Target, a thioredoxin domain-containing protein from Coemansia (possibly one domain of it), numbered from the first residue shown: MPVTQISDLDELRTAIRSNDRVIVNFGAGCCKNCQIMEPIYDKLSNEYSNIVFISVPIDNDEAVVKKYKIEVIPTFKFFEHSVEAGEVTGAIVCALMKGVKMLTAV

Binder, the starting nanobody, numbered sequentially along the chain shown: QVQLVETGGGSVQAGDSLTLSCAASERTFSSYNIGWYRQVPGKEREPVAALRASNDDTNYADSVEGRFTISRDNAKNTMYLRMSSLKPEDTAVYYCAANPGQFIFGGDAYWGQGTQVTVSS

Predicted complex (target, then binder):
Amino acid sequence: MPVTQISDLDELRTAIRSNDRVIVNFGAGCCKNCQIMEPIYDKLSNEYSNIVFISVPIDNDEAVVKKYKIEVIPTFKFFEHSVEAGEVTGAIVCALMKGVKMLTAV
Amino acid sequence: QVQLVETGGGSVQAGDSLTLSCAASERTFSSYNIGWYRQVPGKEREPVAALRASNDDTNYADSVEGRFTISRDNAKNTMYLRMSSLKPEDTAVYYCAANPGQFIFGGDAYWGQGTQVTVSS
Repeated sequence: MPVTQISDLDELRTAIRSNDRVIVNFGAGCCKNCQIMEPIYDKLSNEYSNIVFISVPIDNDEAVVKKYKIEVIPTFKFFEHSVEAGEVTGAIVCALMKGVKMLTAV
Repeated sequence: QVQLVETGGGSVQAGDSLTLSCAASERTFSSYNIGWYRQVPGKEREPVAALRASNDDTNYADSVEGRFTISRDNAKNTMYLRMSSLKPEDTAVYYCAANPGQFIFGGDAYWGQGTQVTVSS
């Protein structure tokens, strides 16, 4: 499935609650490390149809930053049944891959 | 190498409280992410509560938020799930988990054997 772009906090919270398996990429368009991770994230979203992949631009979005305590971008958060199951801070491909596989494992 | 043992399960009435314990045999929990899953027979298991080691952030499934509290006592190598205002739909086998990595659940996690909680209406 294509990556879903969400910039509204309430919409993001609804998406996390409405889907069994969600990954959220917190980033920004001008962020070099975020740009590096974008094609990898897009590829994974097409490989794992049972996971909802979301991207959230946090430029000037104080509410999202405070709610999810984002200190480094990109940050990837992993949710299973609305429960945060993991976090990867920074542009670490192998950690992102491991987190995706964790969400698909039994 | 970490062994986890759940205790505190049992049968209670709707509205009652119950506290589950999960003791680790030979390691401290201070660097481990910890959590609880539950499973109703014939259904997919679901996460209930999680606690992130790095900052003690907690999060809960919507169905238990406000009623359940995850905590830990690092000196005793024990984690807890305090369950209040119990409902018949909370009936399940509850499993504790501990993960030394960046994830709470998943293939690197250590799991307990499970403890039964039964809530009668």

The structures and binding effects described here were all computed from structure-based models; none was measured.

**Step 1: Q to N at position 102, D to Y at position 108**

The complex formed by the target and the binder bearing Q to N at position 102 and D to Y at position 108 was predicted to be looser than with the template, here the starting design, which was kept. Both positions lie in CDR3. Q102 had made only slight contact with the target's G86, E87, V88 and A95, while D108 had formed a salt bridge with the target's K98. Neither new side chain could be placed reliably. Y carries no negative charge to pair with K98, which may have contributed, but the two mutations were not separated.

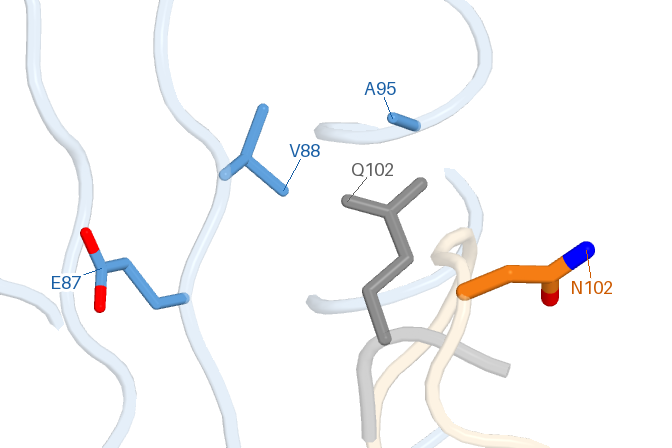
Close-up of Q to N at position 102, modelled on the earlier pose, with the old side chain in gray, the new one in orange and the target's E87, V88 and A95 in blue. These views use one predicted model apiece and draw its polar contacts as dashes; only those that persist from model to model count as bonds in the text.

**Step 2: F to S at position 103, D to G at position 108**

The predicted effect of F to S at position 103 with D to G at position 108 on binding was strongly negative, and the starting design remained the template. In CDR3, F103 had rested against the target's F78, G86, K98, G99 and M102, a largely apolar patch, and D108 had paired with K98. The model gave no dependable position for S103 or G108. S is small and polar, so it probably could not replace the apolar surface of F; the loss of charge at 108 may have added to the drop.

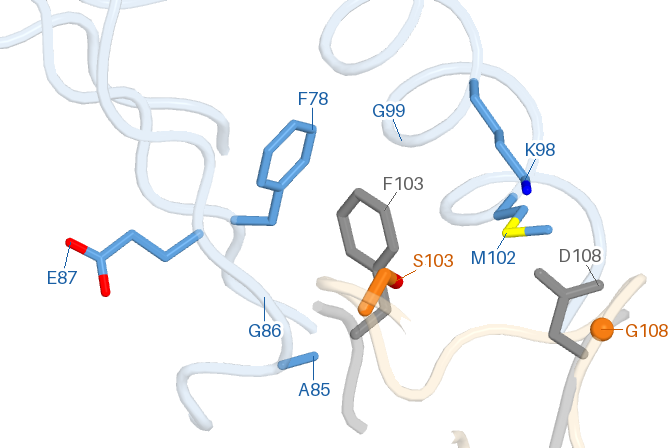
Close-up of F to S at position 103 and D to G at position 108, with the target's F78, A85, G86, E87, K98, G99 and M102.

**Step 3: F to I at position 29, G to Y at position 106**

Checked F to I at position 29 and G to Y at position 106 in silico; the pair looked like a binder upgrade and became the new template. Position 29, in CDR1, had no steady contact with the target before or after. In CDR3, G106 had only grazed M102, whereas Y106 hydrogen-bonded to the target's E80 and lay against A85, M102, L103 and V106. A side chain both aromatic and polar plausibly suits a patch that mixes apolar residues with an acid. The model also lost two salt bridges, E44 to R21 and D108 to K98, so neither appeared essential to the gain.

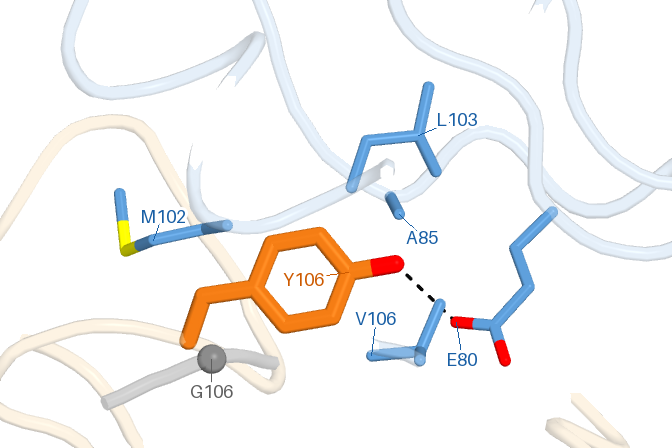
Close-up of G to Y at position 106, with the target's E80, A85, M102, L103 and V106.

**Step 4: N to Y at position 59, F to M at position 103**

Variant N to Y at position 59 with F to M at position 103 behaved in the model as a severely compromised binder, and the template from step 3 was retained. N59, in CDR2, had touched the target's V83 and E84 and hydrogen-bonded to the backbone of E84. F103 had covered F78, G86, G99 and M102. Neither replacement had a trustworthy placement. M is apolar but has no aromatic ring, and Y is much bulkier than N; either change could have hurt, and this step could not tell which.

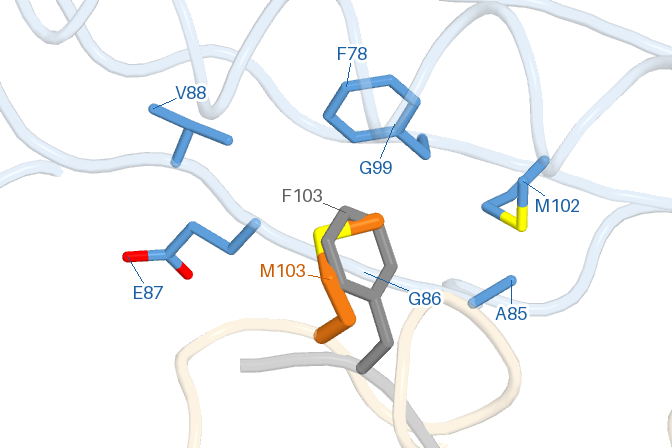
Close-up of F to M at position 103, with the target's F78, A85, G86, E87, V88, G99 and M102.

**Step 5: N to V at position 59, Y to V at position 106**

N to V at position 59 and Y to V at position 106 vs. the template (predicted binding): large advantage to the template, which stood. The mutations put at risk the hydrogen bond from N59 to the backbone of E84 and the one from Y106 to the side chain of E80. The model could not settle either new side chain. V has no polar group in its side chain, so it could form neither bond, a likely reason for the drop.

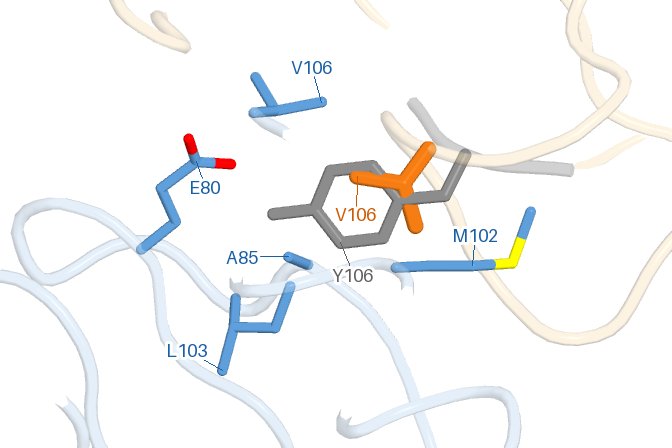
Close-up of Y to V at position 106, with the target's E80, A85, M102, L103 and V106.

**Step 6: N to Y at position 55, Y to K at position 106**

In the variant with N to Y at position 55 and Y to K at position 106, the binder's hold on the target was predicted to be weaker, so the template did not change. In CDR2, N55 had only brushed K69; Y55 lay against K69 and hydrogen-bonded to E71. In CDR3, K106 formed a salt bridge with E80, touched M102 and bonded to the backbone of A105, but the contacts of Y106 with A85, L103 and V106 were gone. That lost apolar contact may have outweighed the new charge pairing.

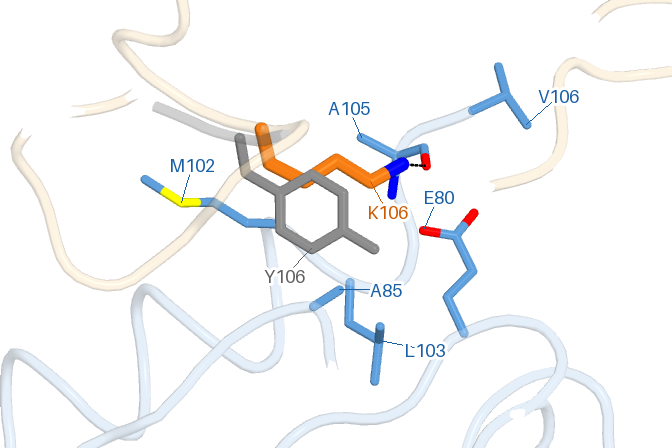
Close-up of Y to K at position 106, with the target's E80, A85, M102, L103, A105 and V106.

**Step 7: T to V at position 28, Q to G at position 102**

The complex formed by the target and the binder bearing T to V at position 28 and Q to G at position 102 was predicted to be tighter than with the template, and this design replaced it. Position 28, in CDR1, had no steady contact in either version. At 102, the side chain of Q had lain against the target's E87 while its backbone hydrogen-bonded to the backbone of E87. G102 gave up the side-chain contact and kept the backbone bond, which suggests that the backbone mattered more here. F103 also gained contact with V88. The separate contributions remained unknown.

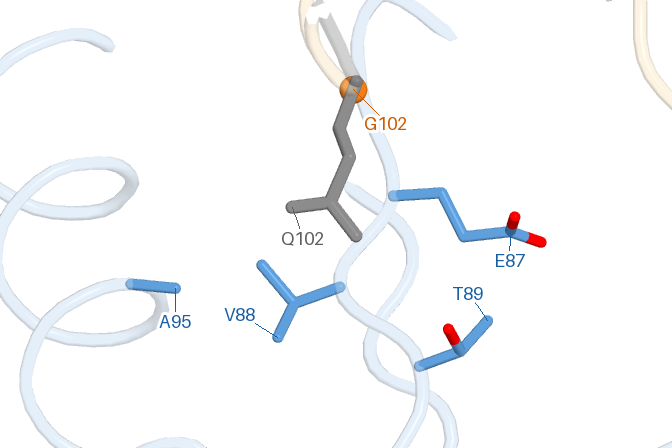
Close-up of Q to G at position 102, with the target's E87, V88, T89 and A95.

**Step 8: R to W at position 52, I to V at position 104**

The predicted effect of R to W at position 52 with I to V at position 104 on binding was negative, and the step 7 design stayed the template. R52, in CDR2, had formed salt bridges with the target's E84 and E87 but sat near the like-charged K77. W52 gave up those bridges, hydrogen-bonded to the backbone of E84 and spread over E84, A85, G86 and E87. In CDR3, V104 kept the backbone-to-backbone bond with A85 and touched that residue's side. The contacts did not explain the decline.

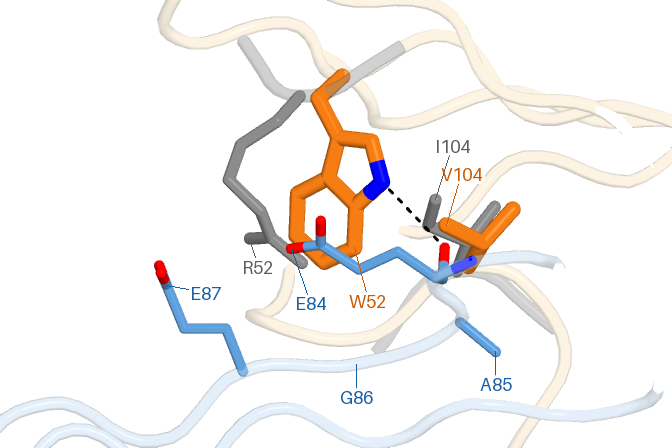
Close-up of R to W at position 52 and I to V at position 104, with the target's E84, A85, G86 and E87.

**Step 9: N to T at position 55, N to Q at position 59**

Checked N to T at position 55 and N to Q at position 59 in silico; the pair looked like a large binder downgrade and was not carried forward. T55 still touched K69, as N55 had. Q59 kept the hydrogen bond to the backbone of E84 and added one to its side chain. Nearby, R52 lost contact with E87, and D57 lost contact with K69. These modest shifts did not account for so large a drop, although the longer side chain of Q may have fitted less well.

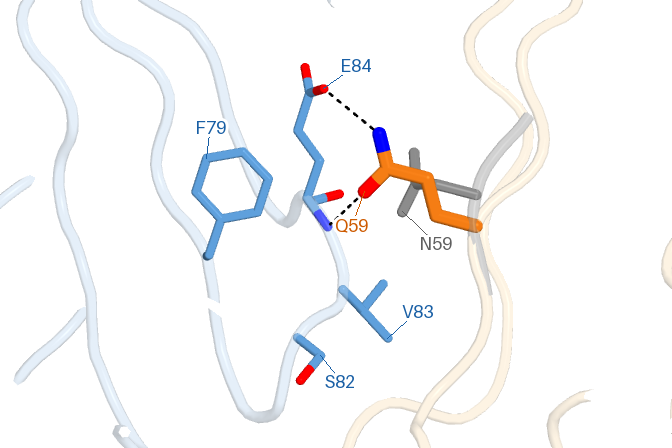
Close-up of N to Q at position 59, with the target's F79, S82, V83 and E84.

**Step 10: N to R at position 59, G to Q at position 107**

Variant N to R at position 59 with G to Q at position 107 behaved in the model as a badly compromised binder, leaving the template in place. N59 had bonded to the backbone of E84; G107, in CDR3, had made only faint contact with M102. Neither new side chain was positioned with confidence. R could in principle pair with the acidic E84, but it is far larger than N, and bulk may have cost more than charge could return.

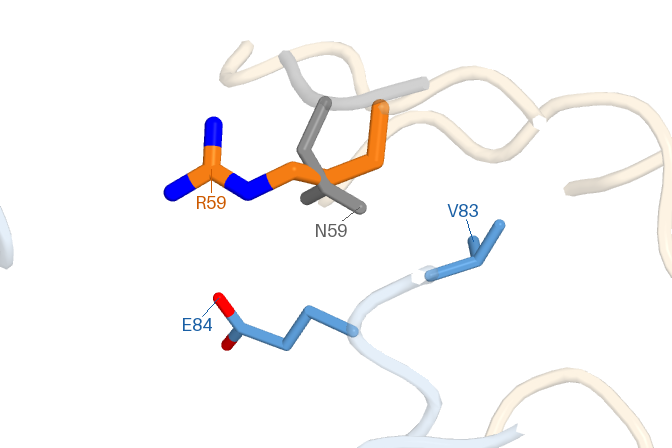
Close-up of N to R at position 59, with the target's V83 and E84.

**Step 11: S to T at position 31, R to W at position 52**

S to T at position 31 and R to W at position 52 vs. the template (predicted binding): a tie, and the template was kept. Position 31, in CDR1, had no steady contact either way. W52 again exchanged salt bridges with E84 and E87 for a bond to the backbone of E84 and broad contact with E84, A85, G86 and E87. Aromatic surface thus seemed able to stand in for charge here. The tie also hinted that I to V at 104 was the weaker part of step 8.

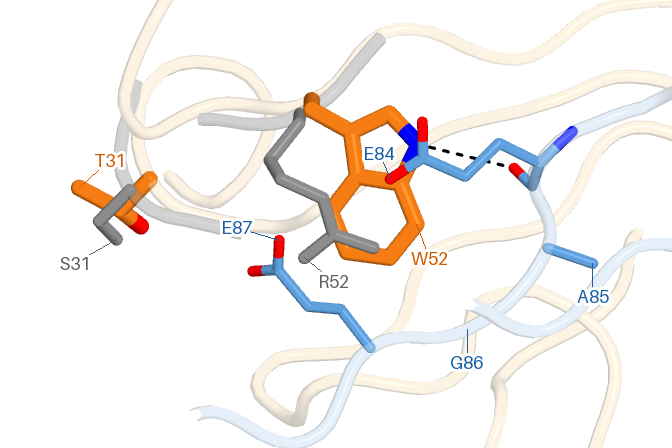
Close-up of R to W at position 52 and S to T at position 31, with the target's E84, A85, G86 and E87.

**Step 12: R to Y at position 52, Y to W at position 106**

In the variant with R to Y at position 52 and Y to W at position 106, the binder's hold on the target was predicted to be weaker, and the template was unchanged. Y52 hydrogen-bonded to E84 and to the backbone of G86, and touched both residues. W106 kept the bond to E80 and added contact with F78 and L103. F103, however, lost its contact with V88. On paper the new contacts looked ample, so they did not explain the result.

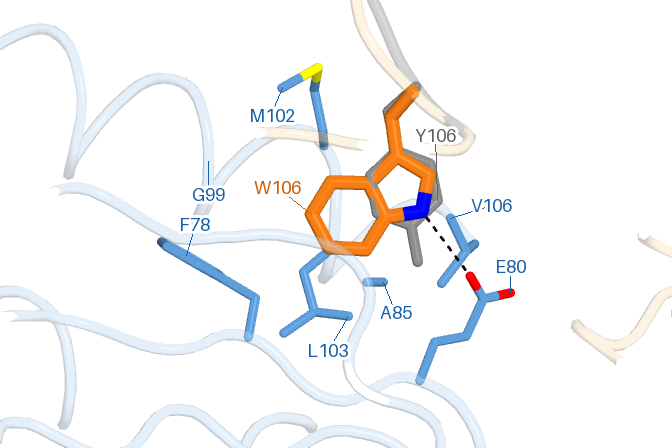
Close-up of Y to W at position 106, with the target's F78, E80, A85, G99, M102, L103 and V106.

**Step 13: F to I at position 105, G to L at position 107**

The complex formed by the target and the binder bearing F to I at position 105 and G to L at position 107 was predicted to be much looser than with the template, which was retained. F105, in CDR3, had rested on the target's A85, while G107 had hardly met M102. The model left both replacements without a firm position. I is apolar like F but lacks its flat aromatic ring, a possible reason for the loss; the effect of L107 could not be separated.

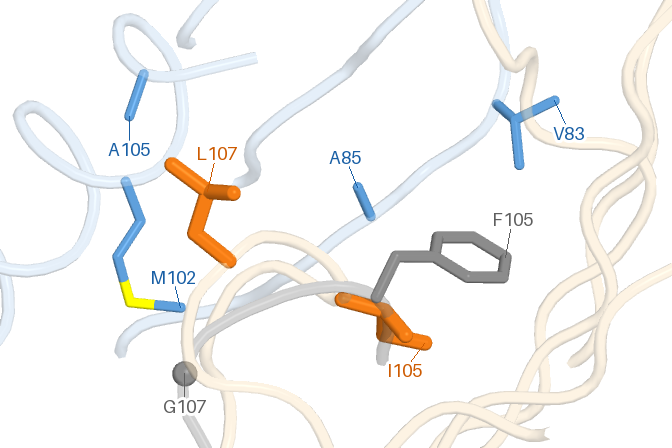
Close-up of F to I at position 105 and G to L at position 107, with the target's V83, A85, M102 and A105.

**Step 14: R to H at position 52, F to L at position 105**

The predicted effect of R to H at position 52 with F to L at position 105 on binding was strongly negative, and the template held. R52 had paired with E84 and E87, and F105 had covered A85. No reliable contacts could be read for H52 or L105. As in step 13, an aliphatic side chain had replaced the ring at 105, which may have mattered, but H52 changed at the same time.

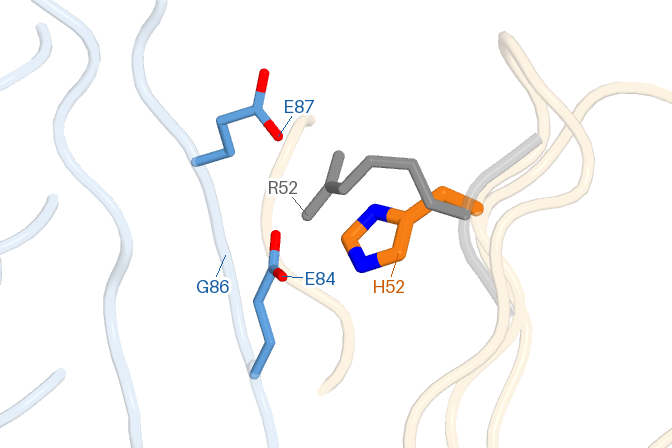
Close-up of R to H at position 52, with the target's E84, G86 and E87.

**Step 15: F to M at position 103, Y to L at position 106**

Checked F to M at position 103 and Y to L at position 106 in silico; the pair looked like a large binder downgrade, and the template was not replaced. M103 still met F78 and G99 but lost G86, V88 and M102. L106 touched F78, A85, M102 and L103 but could not hydrogen-bond to E80. Small gains by P47, N59 and I104 did not compensate. The shrinking of the contact made by F103 was a plausible cause, alongside the lost polar group at 106.

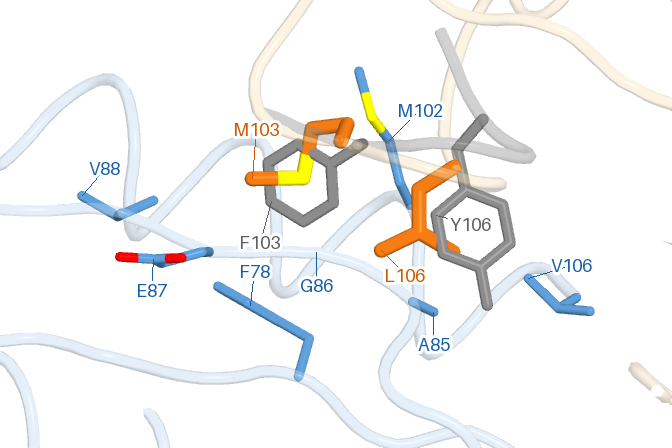
Close-up of F to M at position 103 and Y to L at position 106, with the target's F78, A85, G86, E87, V88, M102 and V106.

**Step 16: R to W at position 52, F to V at position 105**

Variant R to W at position 52 with F to V at position 105 behaved in the model as a severely compromised binder, and the template stayed. Neither W52 nor V105 was placed with confidence. Because R to W at 52 had come out level in step 11, the drop pointed more towards position 105, where V offers much less surface than F to cover A85.

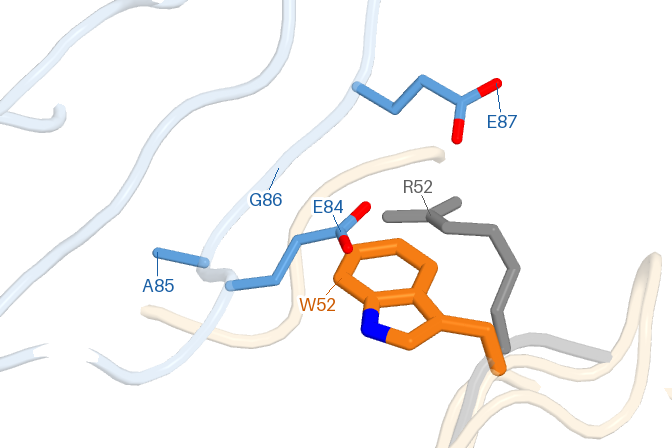
Close-up of R to W at position 52, with the target's E84, A85, G86 and E87.

**Step 17: D to E at position 57, Y to W at position 106**

D to E at position 57 and Y to W at position 106 vs. the template (predicted binding): advantage to the template, which remained in use. In CDR2, D57 had touched K69 and formed a salt bridge with it, despite lying near the like-charged E84. E57 kept the awkward proximity to E84 and lost K69. W106 again held E80 and widened its apolar contact. The lost charge pairing may have contributed, though W106 had also been part of the weaker variant in step 12.

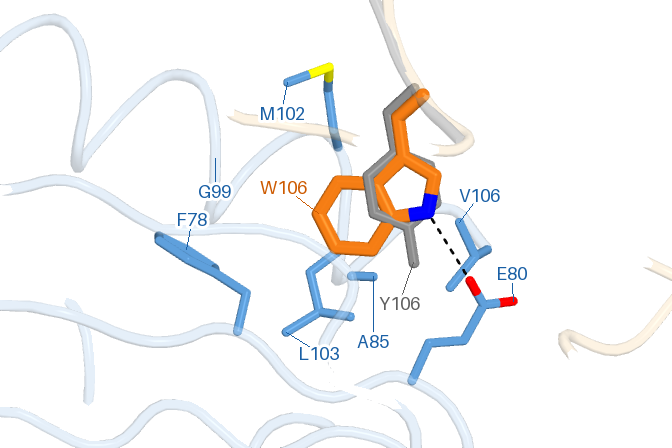
Close-up of Y to W at position 106, with the target's F78, E80, A85, G99, M102, L103 and V106.

**Step 18: R to L at position 52, Y to T at position 106**

In the variant with R to L at position 52 and Y to T at position 106, the binder's hold on the target was predicted to be much weaker, so the template carried on. Neither new side chain had a dependable position. L cannot pair with E84 and E87 as R52 had, and T is too small to match the apolar coverage of Y106. Either loss could have contributed.

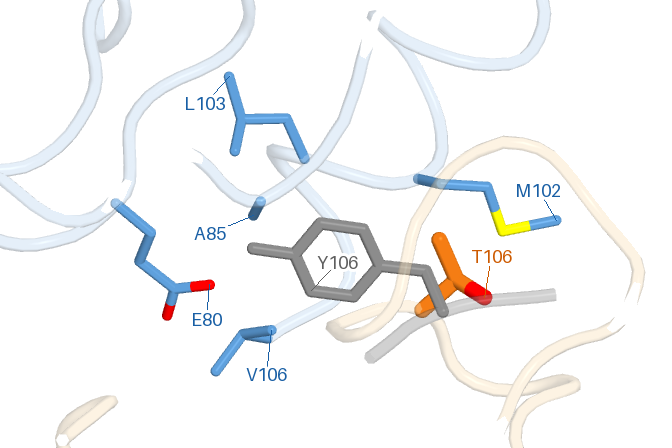
Close-up of Y to T at position 106, with the target's E80, A85, M102, L103 and V106.

**Step 19: R to W at position 52, G to N at position 102**

The complex formed by the target and the binder bearing R to W at position 52 and G to N at position 102 was predicted to be tighter than with the template, and it became the new one. W52 made the same contacts with E84, A85, G86 and E87 as before, including the bond to the backbone of E84. N102 kept the backbone-to-backbone bond with E87, and F103 gained contact with E87, while D57 lost contact with K69. Since W52 had only tied in step 11, N102 may have helped, but it was never tested alone on this template.

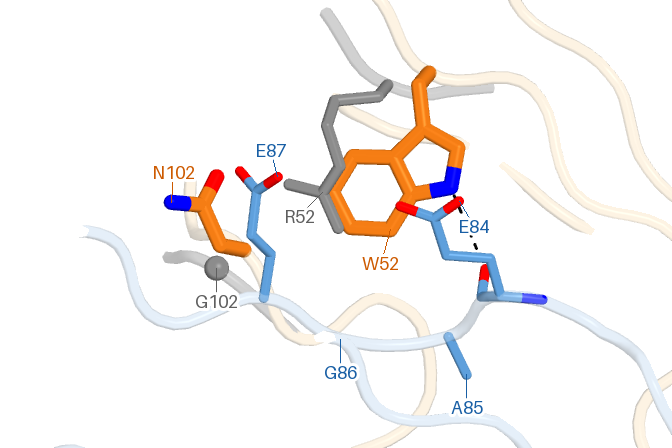
Close-up of R to W at position 52 and G to N at position 102, with the target's E84, A85, G86 and E87.

The step 19 design was the overall best, predicted to bind far better than the starting nanobody, with moderate confidence in its modelled interface. It combined V28, I29, W52, N102 and Y106.

Final binder: QVQLVETGGGSVQAGDSLTLSCAASERVISSYNIGWYRQVPGKEREPVAALWASNDDTNYADSVEGRFTISRDNAKNTMYLRMSSLKPEDTAVYYCAANPGNFIFYGDAYWGQGTQVTVSS

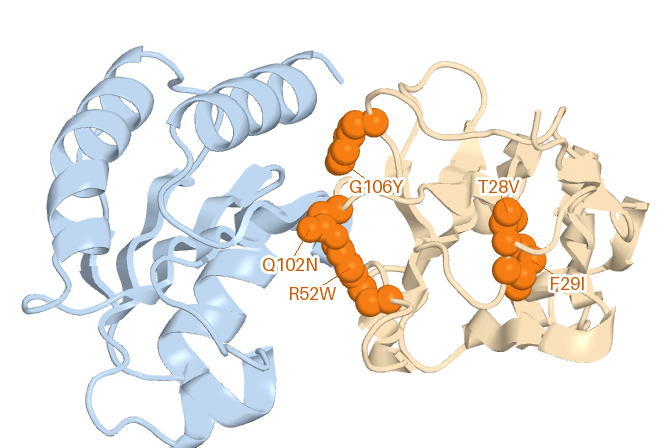
The whole final complex, with the target in pale blue, the binder in pale orange and the side chains that differ from the start as orange spheres.

**What this target wants from a binder**

The predictions favored a CDR3 rich in aromatic side chains. At 103, F covered the patch around F78, G86, G99 and M102, and every variant with S or M there fell far behind. At 105, F against A85 was favored over I, L and V. At 106, Y replaced G in a winning pair, joining apolar contact with a hydrogen bond to E80; variants with V, K, L, T or W all ranked lower. Each of these changes had a partner, so the individual costs remain uncertain.

In CDR2, the predictions favored N at 59, whose side chain bonded to the backbone of E84; Y, V, Q and R all appeared in much weaker variants. Position 52 was more tolerant: W tied in one pair and won in another, so broad aromatic contact could replace the salt bridges of R. Y, H and L appeared only in losing pairs.

At 102, the backbone bond to E87 survived with Q, G and N, and the best design carried N, although N had also been in a losing pair at the start. The predictions advise against trimming the rings at 103 and 105, enlarging N59, or relying on contact counts alone, since W106 and Q59 added contacts in variants that ranked lower. The value of D108 facing K98 is unsettled: its replacements lost, yet the design improved after that salt bridge had gone.